The binder covers a largely hydrophobic surface on its target, an oxidoreductase, where a proline-rich loop runs beside helices bearing alanines, larger nonpolar side chains and a few charges.

Target sequence: MELPEDAILPLPPPFMFACGECAALLASLAEAIRRDEGCFYEQLAVARHIAAAHPEDIPPPHTSGCTRCPQYAGRSDIEDVWAEHRARDLFLHESVARLL

The starting minibinder, 79 residues long: EDMIEELKKVKTFREMMKLNKKVIKEVKRLLKKGDRRKAIKLYYFSLPKTMLFIAEEGVSEKDKEKGAKFADEVRKLIN

Here is the predicted structure of the unmutated complex.
């Protein structure tokens, strides 16, 4: 899957709308974004939850425009980090996060 | 800013959906002013609240679609 253009907002897929923990973690992220005091841990919490609880829904590796996927590929010691990186496609791309 | 304070006071899915048109209107206003950053922040504040109410209240499938459609409409305006 190609990386979406910079600053493109994703729509969370149906499984996230059905998951109360996804919703709760995203609500915590929303509050951190509102406070404008940094939201790194809230972003990480969402990504970690998706990777742990919804492994079958993790998006495929990016095929273009991503410098991280090539660095992660083939490294068995960081499979969880790679899954977390890809999970961001579902809720908050890094390029959008930089605008916040 | 005032829209965010209204959204903080919302306690139910029904109340959230009553604010839908106001949120869309505010997003359009912010975009016309060139303030895309605030429009994005409003999206990320309203979307998770909608999702949370859907999960907590056990709303109908039709209501889930309304919530998702609202979020998608805001998203498309910004994108």
């Amino acid at each position: 899957m190609e990386l979406p253009e910079d600053a493109i907002l994703p729509l969370p897929p149906p499984f996230m709308f059905a998951c109360g923990e996804c919703a709760a973690l995203l609500a915590s992220l929303a509050e951190a974004i509102r406070r404008d005091e940094g939201c790194f841990y809230e972003q990480l919490a969402v990504a970690r939850h998706i990777a742990a609880a919804h492994p079958e829904d993790i998006p495929p590796p990016h095929t273009s425009g991503c410098t991280r996927c090539p660095q992660y590929a083939g490294r068995s010691d960081i499979e969880d980090v790679w899954a977390e990186h890809r999970a961001r496609d579902l809720f908050l791309h890094e390029s959008v996060a930089r605008l916040l | 800013e005032d829209m965010i304070e209204e959204l903080k006071k919302v306690k139910t899915f029904r109340e959230m959906m009553k604010l839908n048109k106001k949120v869309i209107k505010e997003v359009k206003r912010l975009l016309k002013k060139g303030d895309r950053r605030k429009a994005i922040k409003l999206y990320y504040f309203s979307l998770p609240k909608t999702m949370l109410f859907i999960a907590e209240e056990g709303v109908s499938e039709k209501d889930k679609e309304k919530g998702a459609k609202f979020a998608d409409e805001v998203r498309k305006l910004i994108n």

All structures here are modeled, so read every effect on binding as a prediction rather than a measurement. Each step makes one or more substitutions in the template, the best binder so far, and is compared with it.

Q: How would K8E change the binder's engagement with the target?

A: Predicted engagement is about the same, so the template stays. In binder helix 1, glutamate turns a repulsion from target Arg34 into a salt bridge, but it also lies near target Glu31. The effects may cancel.

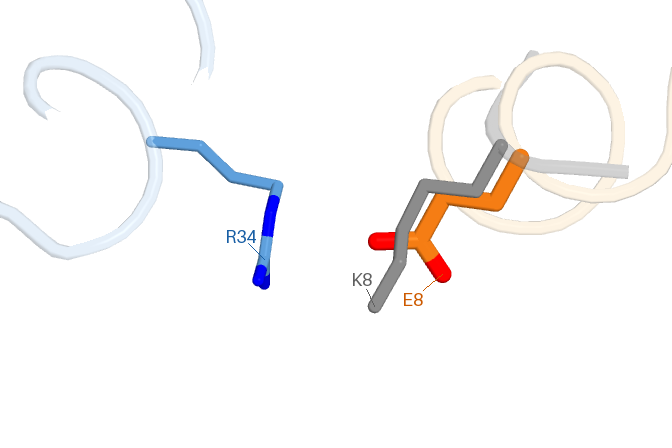
K8E beside target Arg34, with the old side chain gray, the new one orange and the target blue. The close-ups each come from a single predicted structure, whose polar contacts are dashed; the discussion ignores those that don't recur across predictions.

Q: Would you expect R75W to help this binder engage the target?

A: No, it should hinder engagement severely. Arg75, in binder helix 4, lies along target Leu9, Pro10 and Leu11 and hydrogen-bonds to the Leu9 backbone. With tryptophan, the binder cannot be placed reliably.

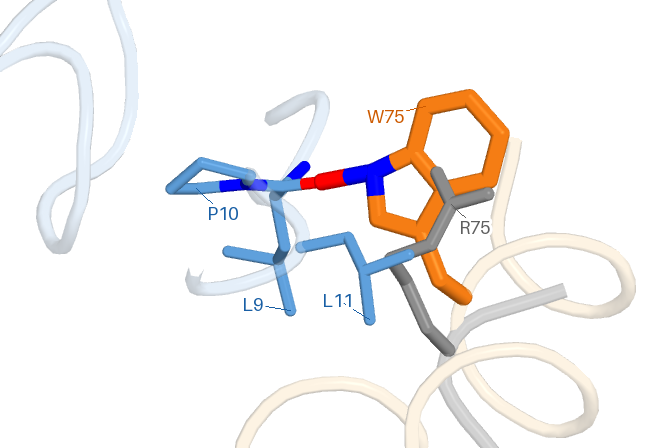
R75W with target Leu9, Pro10 and Leu11.

Q: Would the M51I variant be expected to bind less well than the template?

A: Yes, weaker binding is predicted. From binder helix 3, Met51 reaches target Met16, Phe17, Ala23 and Leu26. Isoleucine keeps only Phe17 and Ala23, probably because it is shorter and branched.

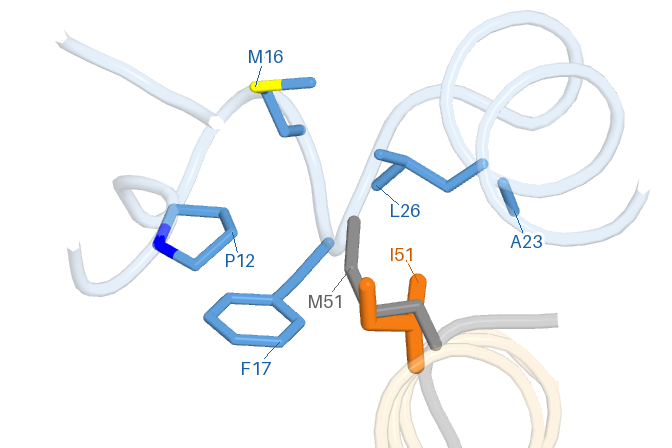
M51I among target Met16, Phe17, Ala23 and Leu26.

Q: How would I40L/R75L change engagement?

A: It is predicted to weaken engagement. Binder position 40, in helix 3, trades target Val96 for Leu3, while position 75 loses target Pro10 and the hydrogen bond to Leu9. Either substitution could be responsible.

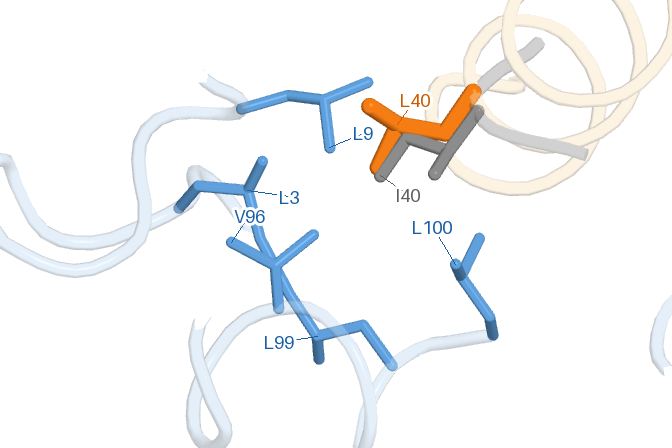
I40L with target Leu3, Leu9, Val96 and Leu100.

Q: Would you expect F45K to help?

A: No, it should hinder engagement greatly. Phe45, in binder helix 3, rests against target Ala30, and the lysine variant yields no trustworthy complex. A charge is probably costly over this nonpolar spot.

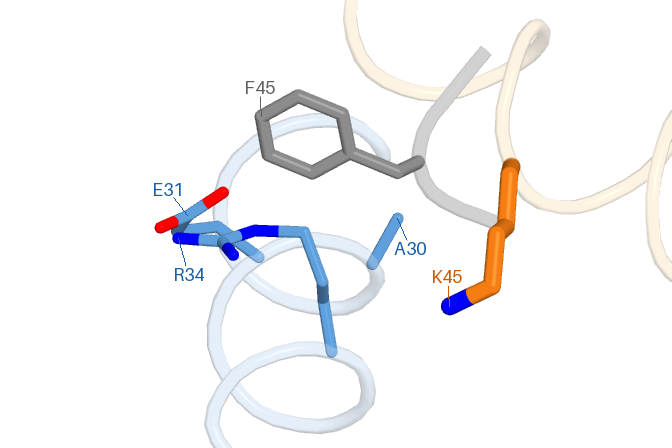
F45K near target Ala30, Glu31 and Arg34.

Q: Would weaker binding be expected from R37N/D72W?

A: Yes, far weaker binding is predicted. Binder Arg37, in helix 3, forms a salt bridge with target Asp36 and a hydrogen bond to the Leu99 backbone. Binder Asp72, in helix 4, touches target Leu11. The variant's placement is uncertain, and neither substitution can be singled out.

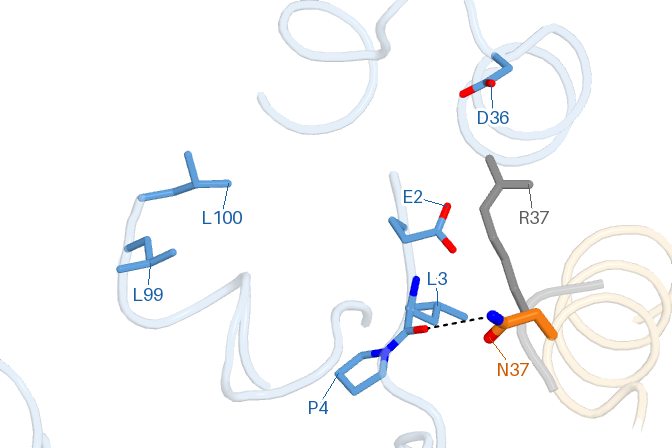
R37N near target Asp36, Leu99 and Leu100.

Q: How would A55I change the binder's hold on the target?

A: It strengthens the predicted hold and joins the template. Alanine in binder helix 3 only grazes target Gly20, whereas isoleucine meets Phe17, Ala18, Cys19 and Gly20. The added coverage apparently outweighs a lost hydrogen bond from binder Arg36 to the target's Ala7 backbone.

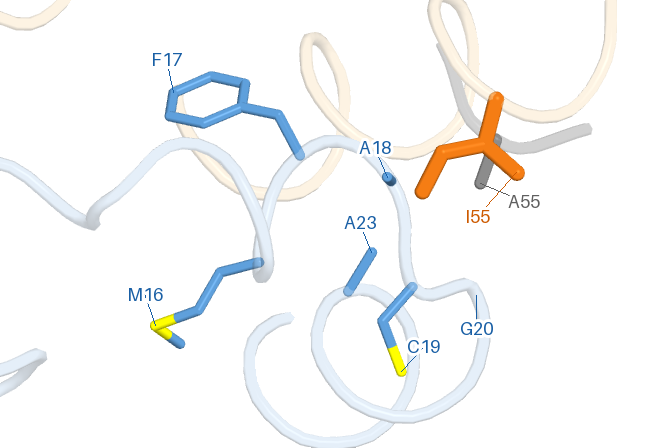
A55I with target Phe17, Ala18, Cys19 and Gly20.

Q: Would you expect Y44F to aid engagement?

A: No, modeled engagement seems unaffected, and binder helix 3 keeps its tyrosine. Phenylalanine loses contact with target Phe91, including a backbone hydrogen bond, but still meets Leu9, Ile33 and Leu92. The ring appears to matter more than the hydroxyl.

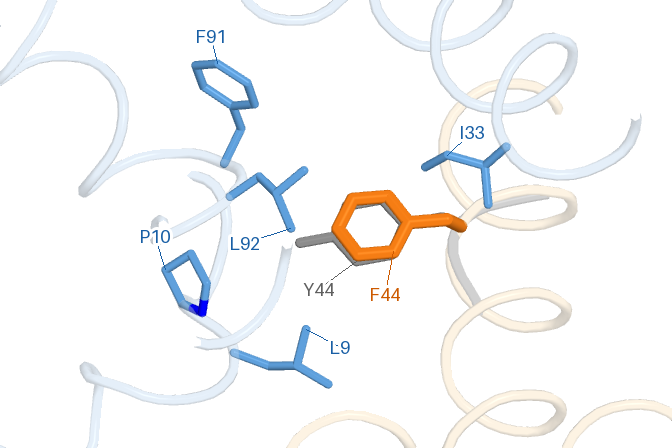
Y44F among target Leu9, Ile33, Phe91 and Leu92.

Q: Would the A68I variant be expected to bind less well?

A: No, better binding is predicted, and it becomes the template. Alanine in binder helix 4 just brushes target Leu11 and Phe17, while isoleucine presses against Phe17, plausibly filling a gap. Binder Arg36 and Tyr43 also regain hydrogen bonds to the target backbone at Ala7 and Pro10.

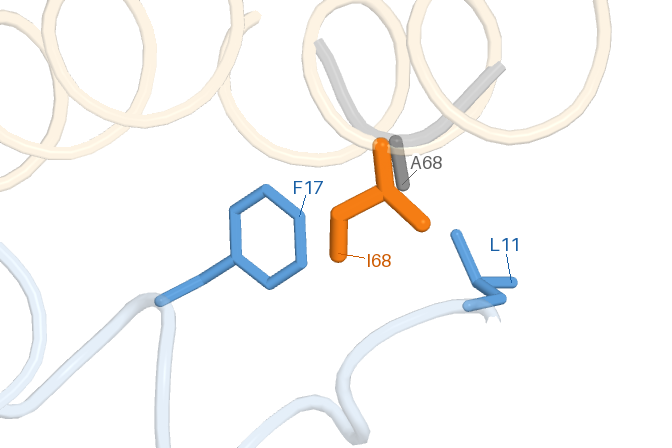
A68I beside target Leu11 and Phe17.

Q: How would K8E/P48A alter engagement?

A: It is predicted to strengthen engagement, and both substitutions carry forward. Binder position 8 exchanges a like-charge neighbor, target Arg34, for another, Glu31. In binder helix 3, Ala48 keeps proline's contact with target Ala27 but gives up Leu26, which binder Leu47 now reaches. Since K8E alone made little difference earlier, P48A is the likelier cause, perhaps because alanine suits a helix better.

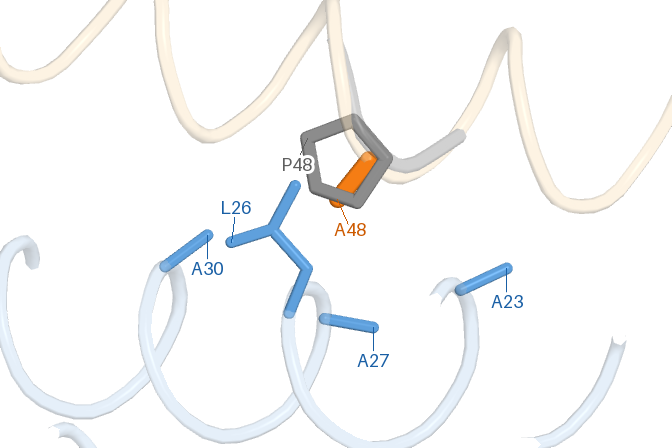
P48A with target Ala23, Leu26, Ala27 and Ala30.

Q: Would you expect N79H to help the binder?

A: No, it should hinder engagement. The binder's terminal asparagine touches target Ile8 and Leu9 and hydrogen-bonds to the Leu9 backbone. Histidine retains only Ile8, which probably loosens this end.

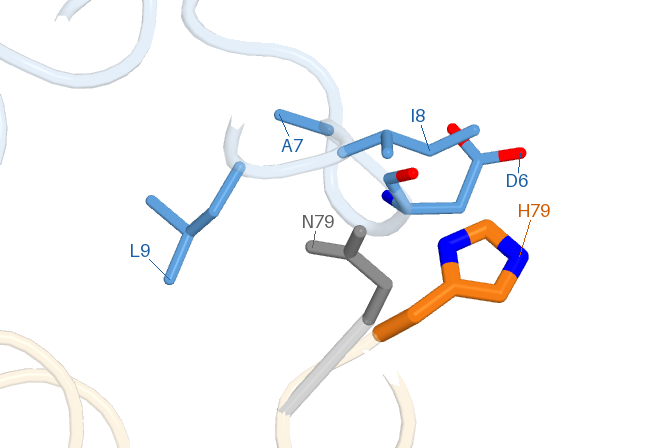
N79H beside target Ile8 and Leu9.

Q: Would the Y44Q variant be expected to bind less well than the template?

A: Yes, much weaker binding is predicted. Binder Tyr44 sits among target Leu9, Ala30, Ile33 and Leu92, and with glutamine no dependable bound arrangement emerges. A flexible polar side chain seems a poor replacement for the ring.

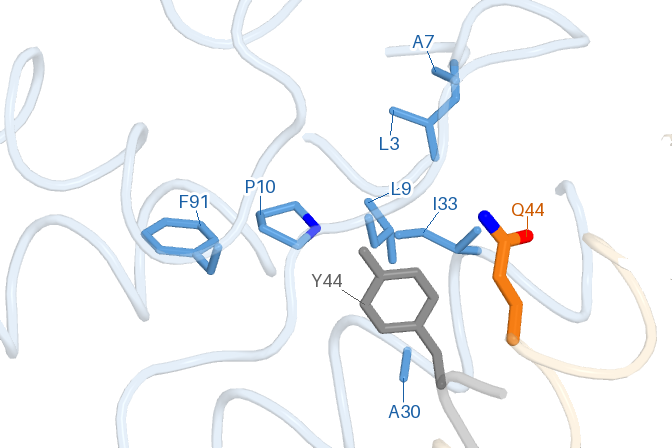
Y44Q among target Leu9, Ala30, Ile33 and Phe91.

Q: How would Y44V/I68W change engagement?

A: It sharply weakens predicted engagement. Of tyrosine's target partners, valine keeps only Ile33. Tryptophan preserves isoleucine's contacts with target Leu11, Pro14 and Phe17 and adds a hydrogen bond to the Pro12 backbone. The lost ring is a plausible cause, though the substitutions are not tested separately.

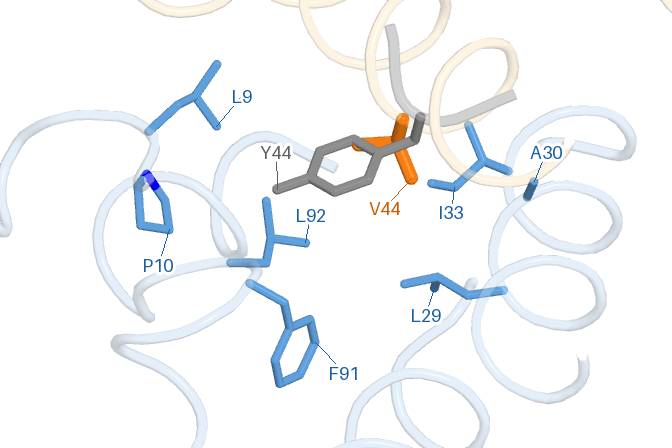
Y44V with target Leu9, Ala30, Ile33 and Leu92.

Q: Would you expect I54L to help?

A: No, predicted engagement seems unaffected, so binder helix 3 retains Ile54. Leucine settles against target Phe17, which isoleucine only skims, but binder Ile55 loses its own contact with that ring. Packing may simply be redistributed.

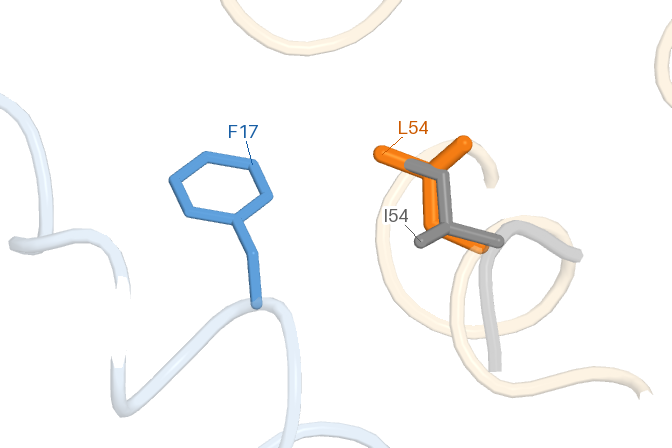
I54L beside target Phe17.

Q: Would poorer binding be expected with M51Y?

A: Yes, far poorer binding is predicted. Tyrosine keeps target Phe17 and Leu26 and hydrogen-bonds to the Pro12 backbone, but abandons Met16 and Ala23. Together with M51I, this suggests a pocket suited to a slender, flexible chain.

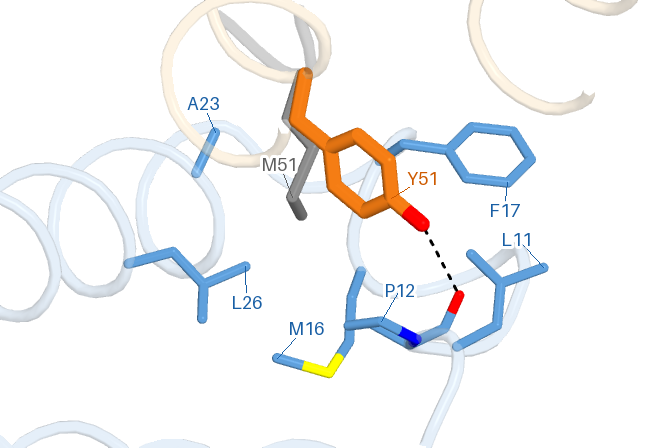
M51Y among target Pro12, Met16, Phe17, Ala23 and Leu26.

Q: How would R37K affect engagement?

A: It leaves predicted engagement about the same, and the template keeps arginine. Lysine loses the hydrogen bond to target Leu99, touches Leu100 and preserves the salt bridge with Asp36, so the positive charge may be what counts.

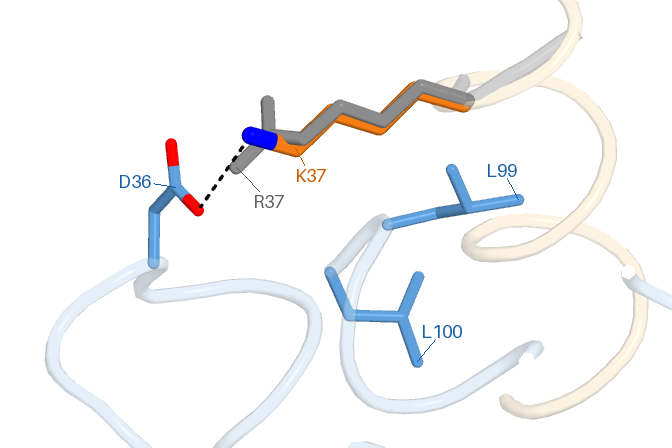
R37K with target Asp36, Leu99 and Leu100.

Q: Would you expect R75E to help engage the target?

A: No, it should be a major hindrance. Of arginine's target contacts, only Leu11 remains. A charged glutamate cannot donate a hydrogen bond to the Leu9 backbone, which may explain part of the loss.

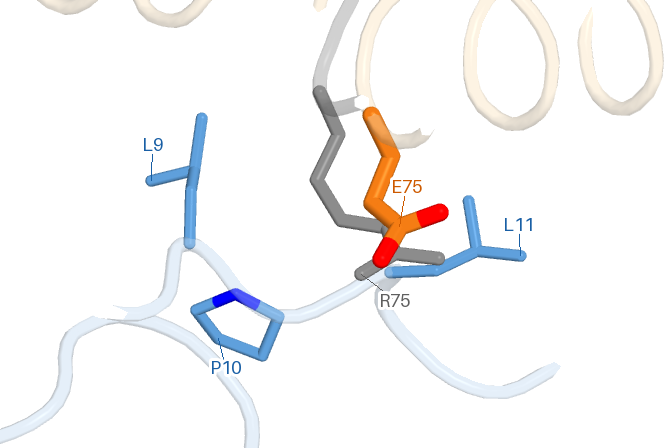
R75E beside target Leu9, Pro10 and Leu11.

Q: Would the R75T variant be expected to bind less well?

A: Yes, far weaker binding is predicted. Threonine also loses target Leu9 and Pro10 and keeps Leu11. Since it is neutral, the problem seems to go beyond charge reversal to the loss of arginine's reach and hydrogen bonding.

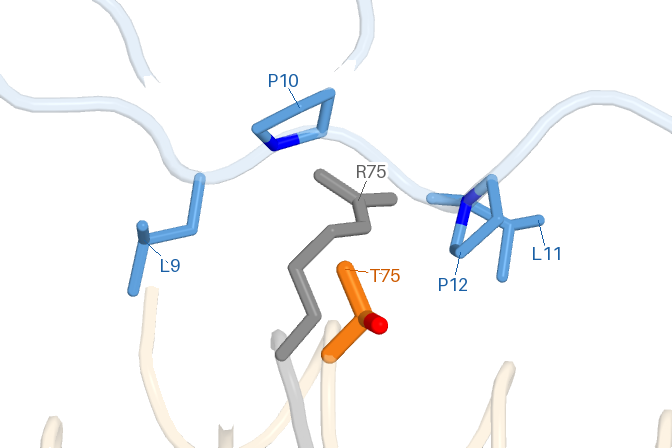
R75T with target Leu9, Pro10, Leu11 and Pro12.

Q: How would R37L/K41M change the binder's engagement?

A: It is predicted to weaken engagement greatly. In binder helix 3, leucine meets target Leu99 and Leu100, while methionine keeps lysine's contact with target Ile33 and adds Arg34. Neither can pair with target Asp36 as the original residues do. Nonpolar packing apparently cannot compensate, though each substitution's share is unknown.

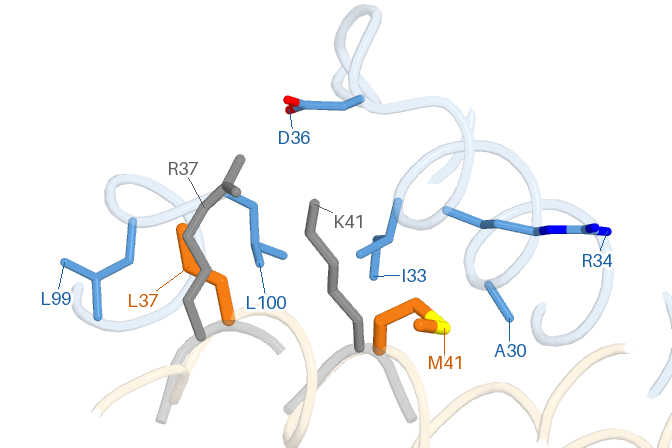
R37L/K41M near target Ile33, Arg34, Asp36, Leu99 and Leu100.

The best design overall carries K8E/P48A/A55I/A68I. It is predicted to bind far better than the start, with a confidently modeled interface.

Its sequence: EDMIEELEKVKTFREMMKLNKKVIKEVKRLLKKGDRRKAIKLYYFSLAKTMLFIIEEGVSEKDKEKGIKFADEVRKLIN

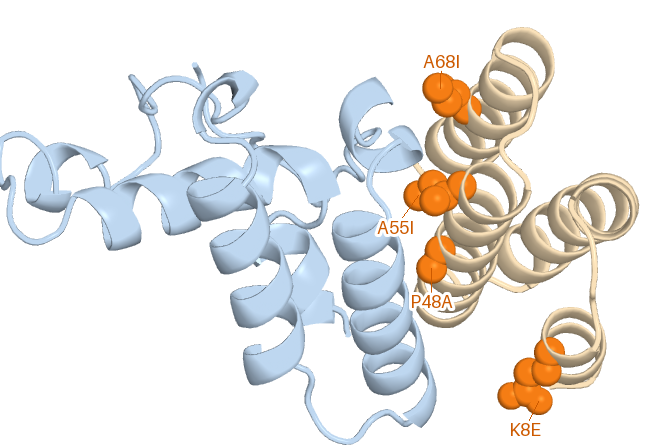
The whole complex, with the target pale blue, the binder pale orange and the K8E/P48A/A55I/A68I side chains as orange spheres.

Against this target, the predictions favor an interface carried by binder helices 3 and 4. Around target Phe17, they prefer isoleucine to alanine at binder positions 55 and 68, and flexible methionine at 51. They favor an aromatic ring at binder position 44, phenylalanine over lysine at 45 and probably alanine over proline at 48. Along the backbone of target Leu9, they favor hydrogen bonds from binder Arg75 and Asn79. Opposite target Asp36, they favor positive charge, with arginine or lysine at binder position 37 and probably lysine at 41.

Binder positions 8 and 54 tolerate the alternatives tried. The changes to avoid, by these predictions, are putting glutamine or lysine in place of the aromatic rings, using branched or bulky residues at 51, replacing Arg75, and stripping away the charges that face target Asp36.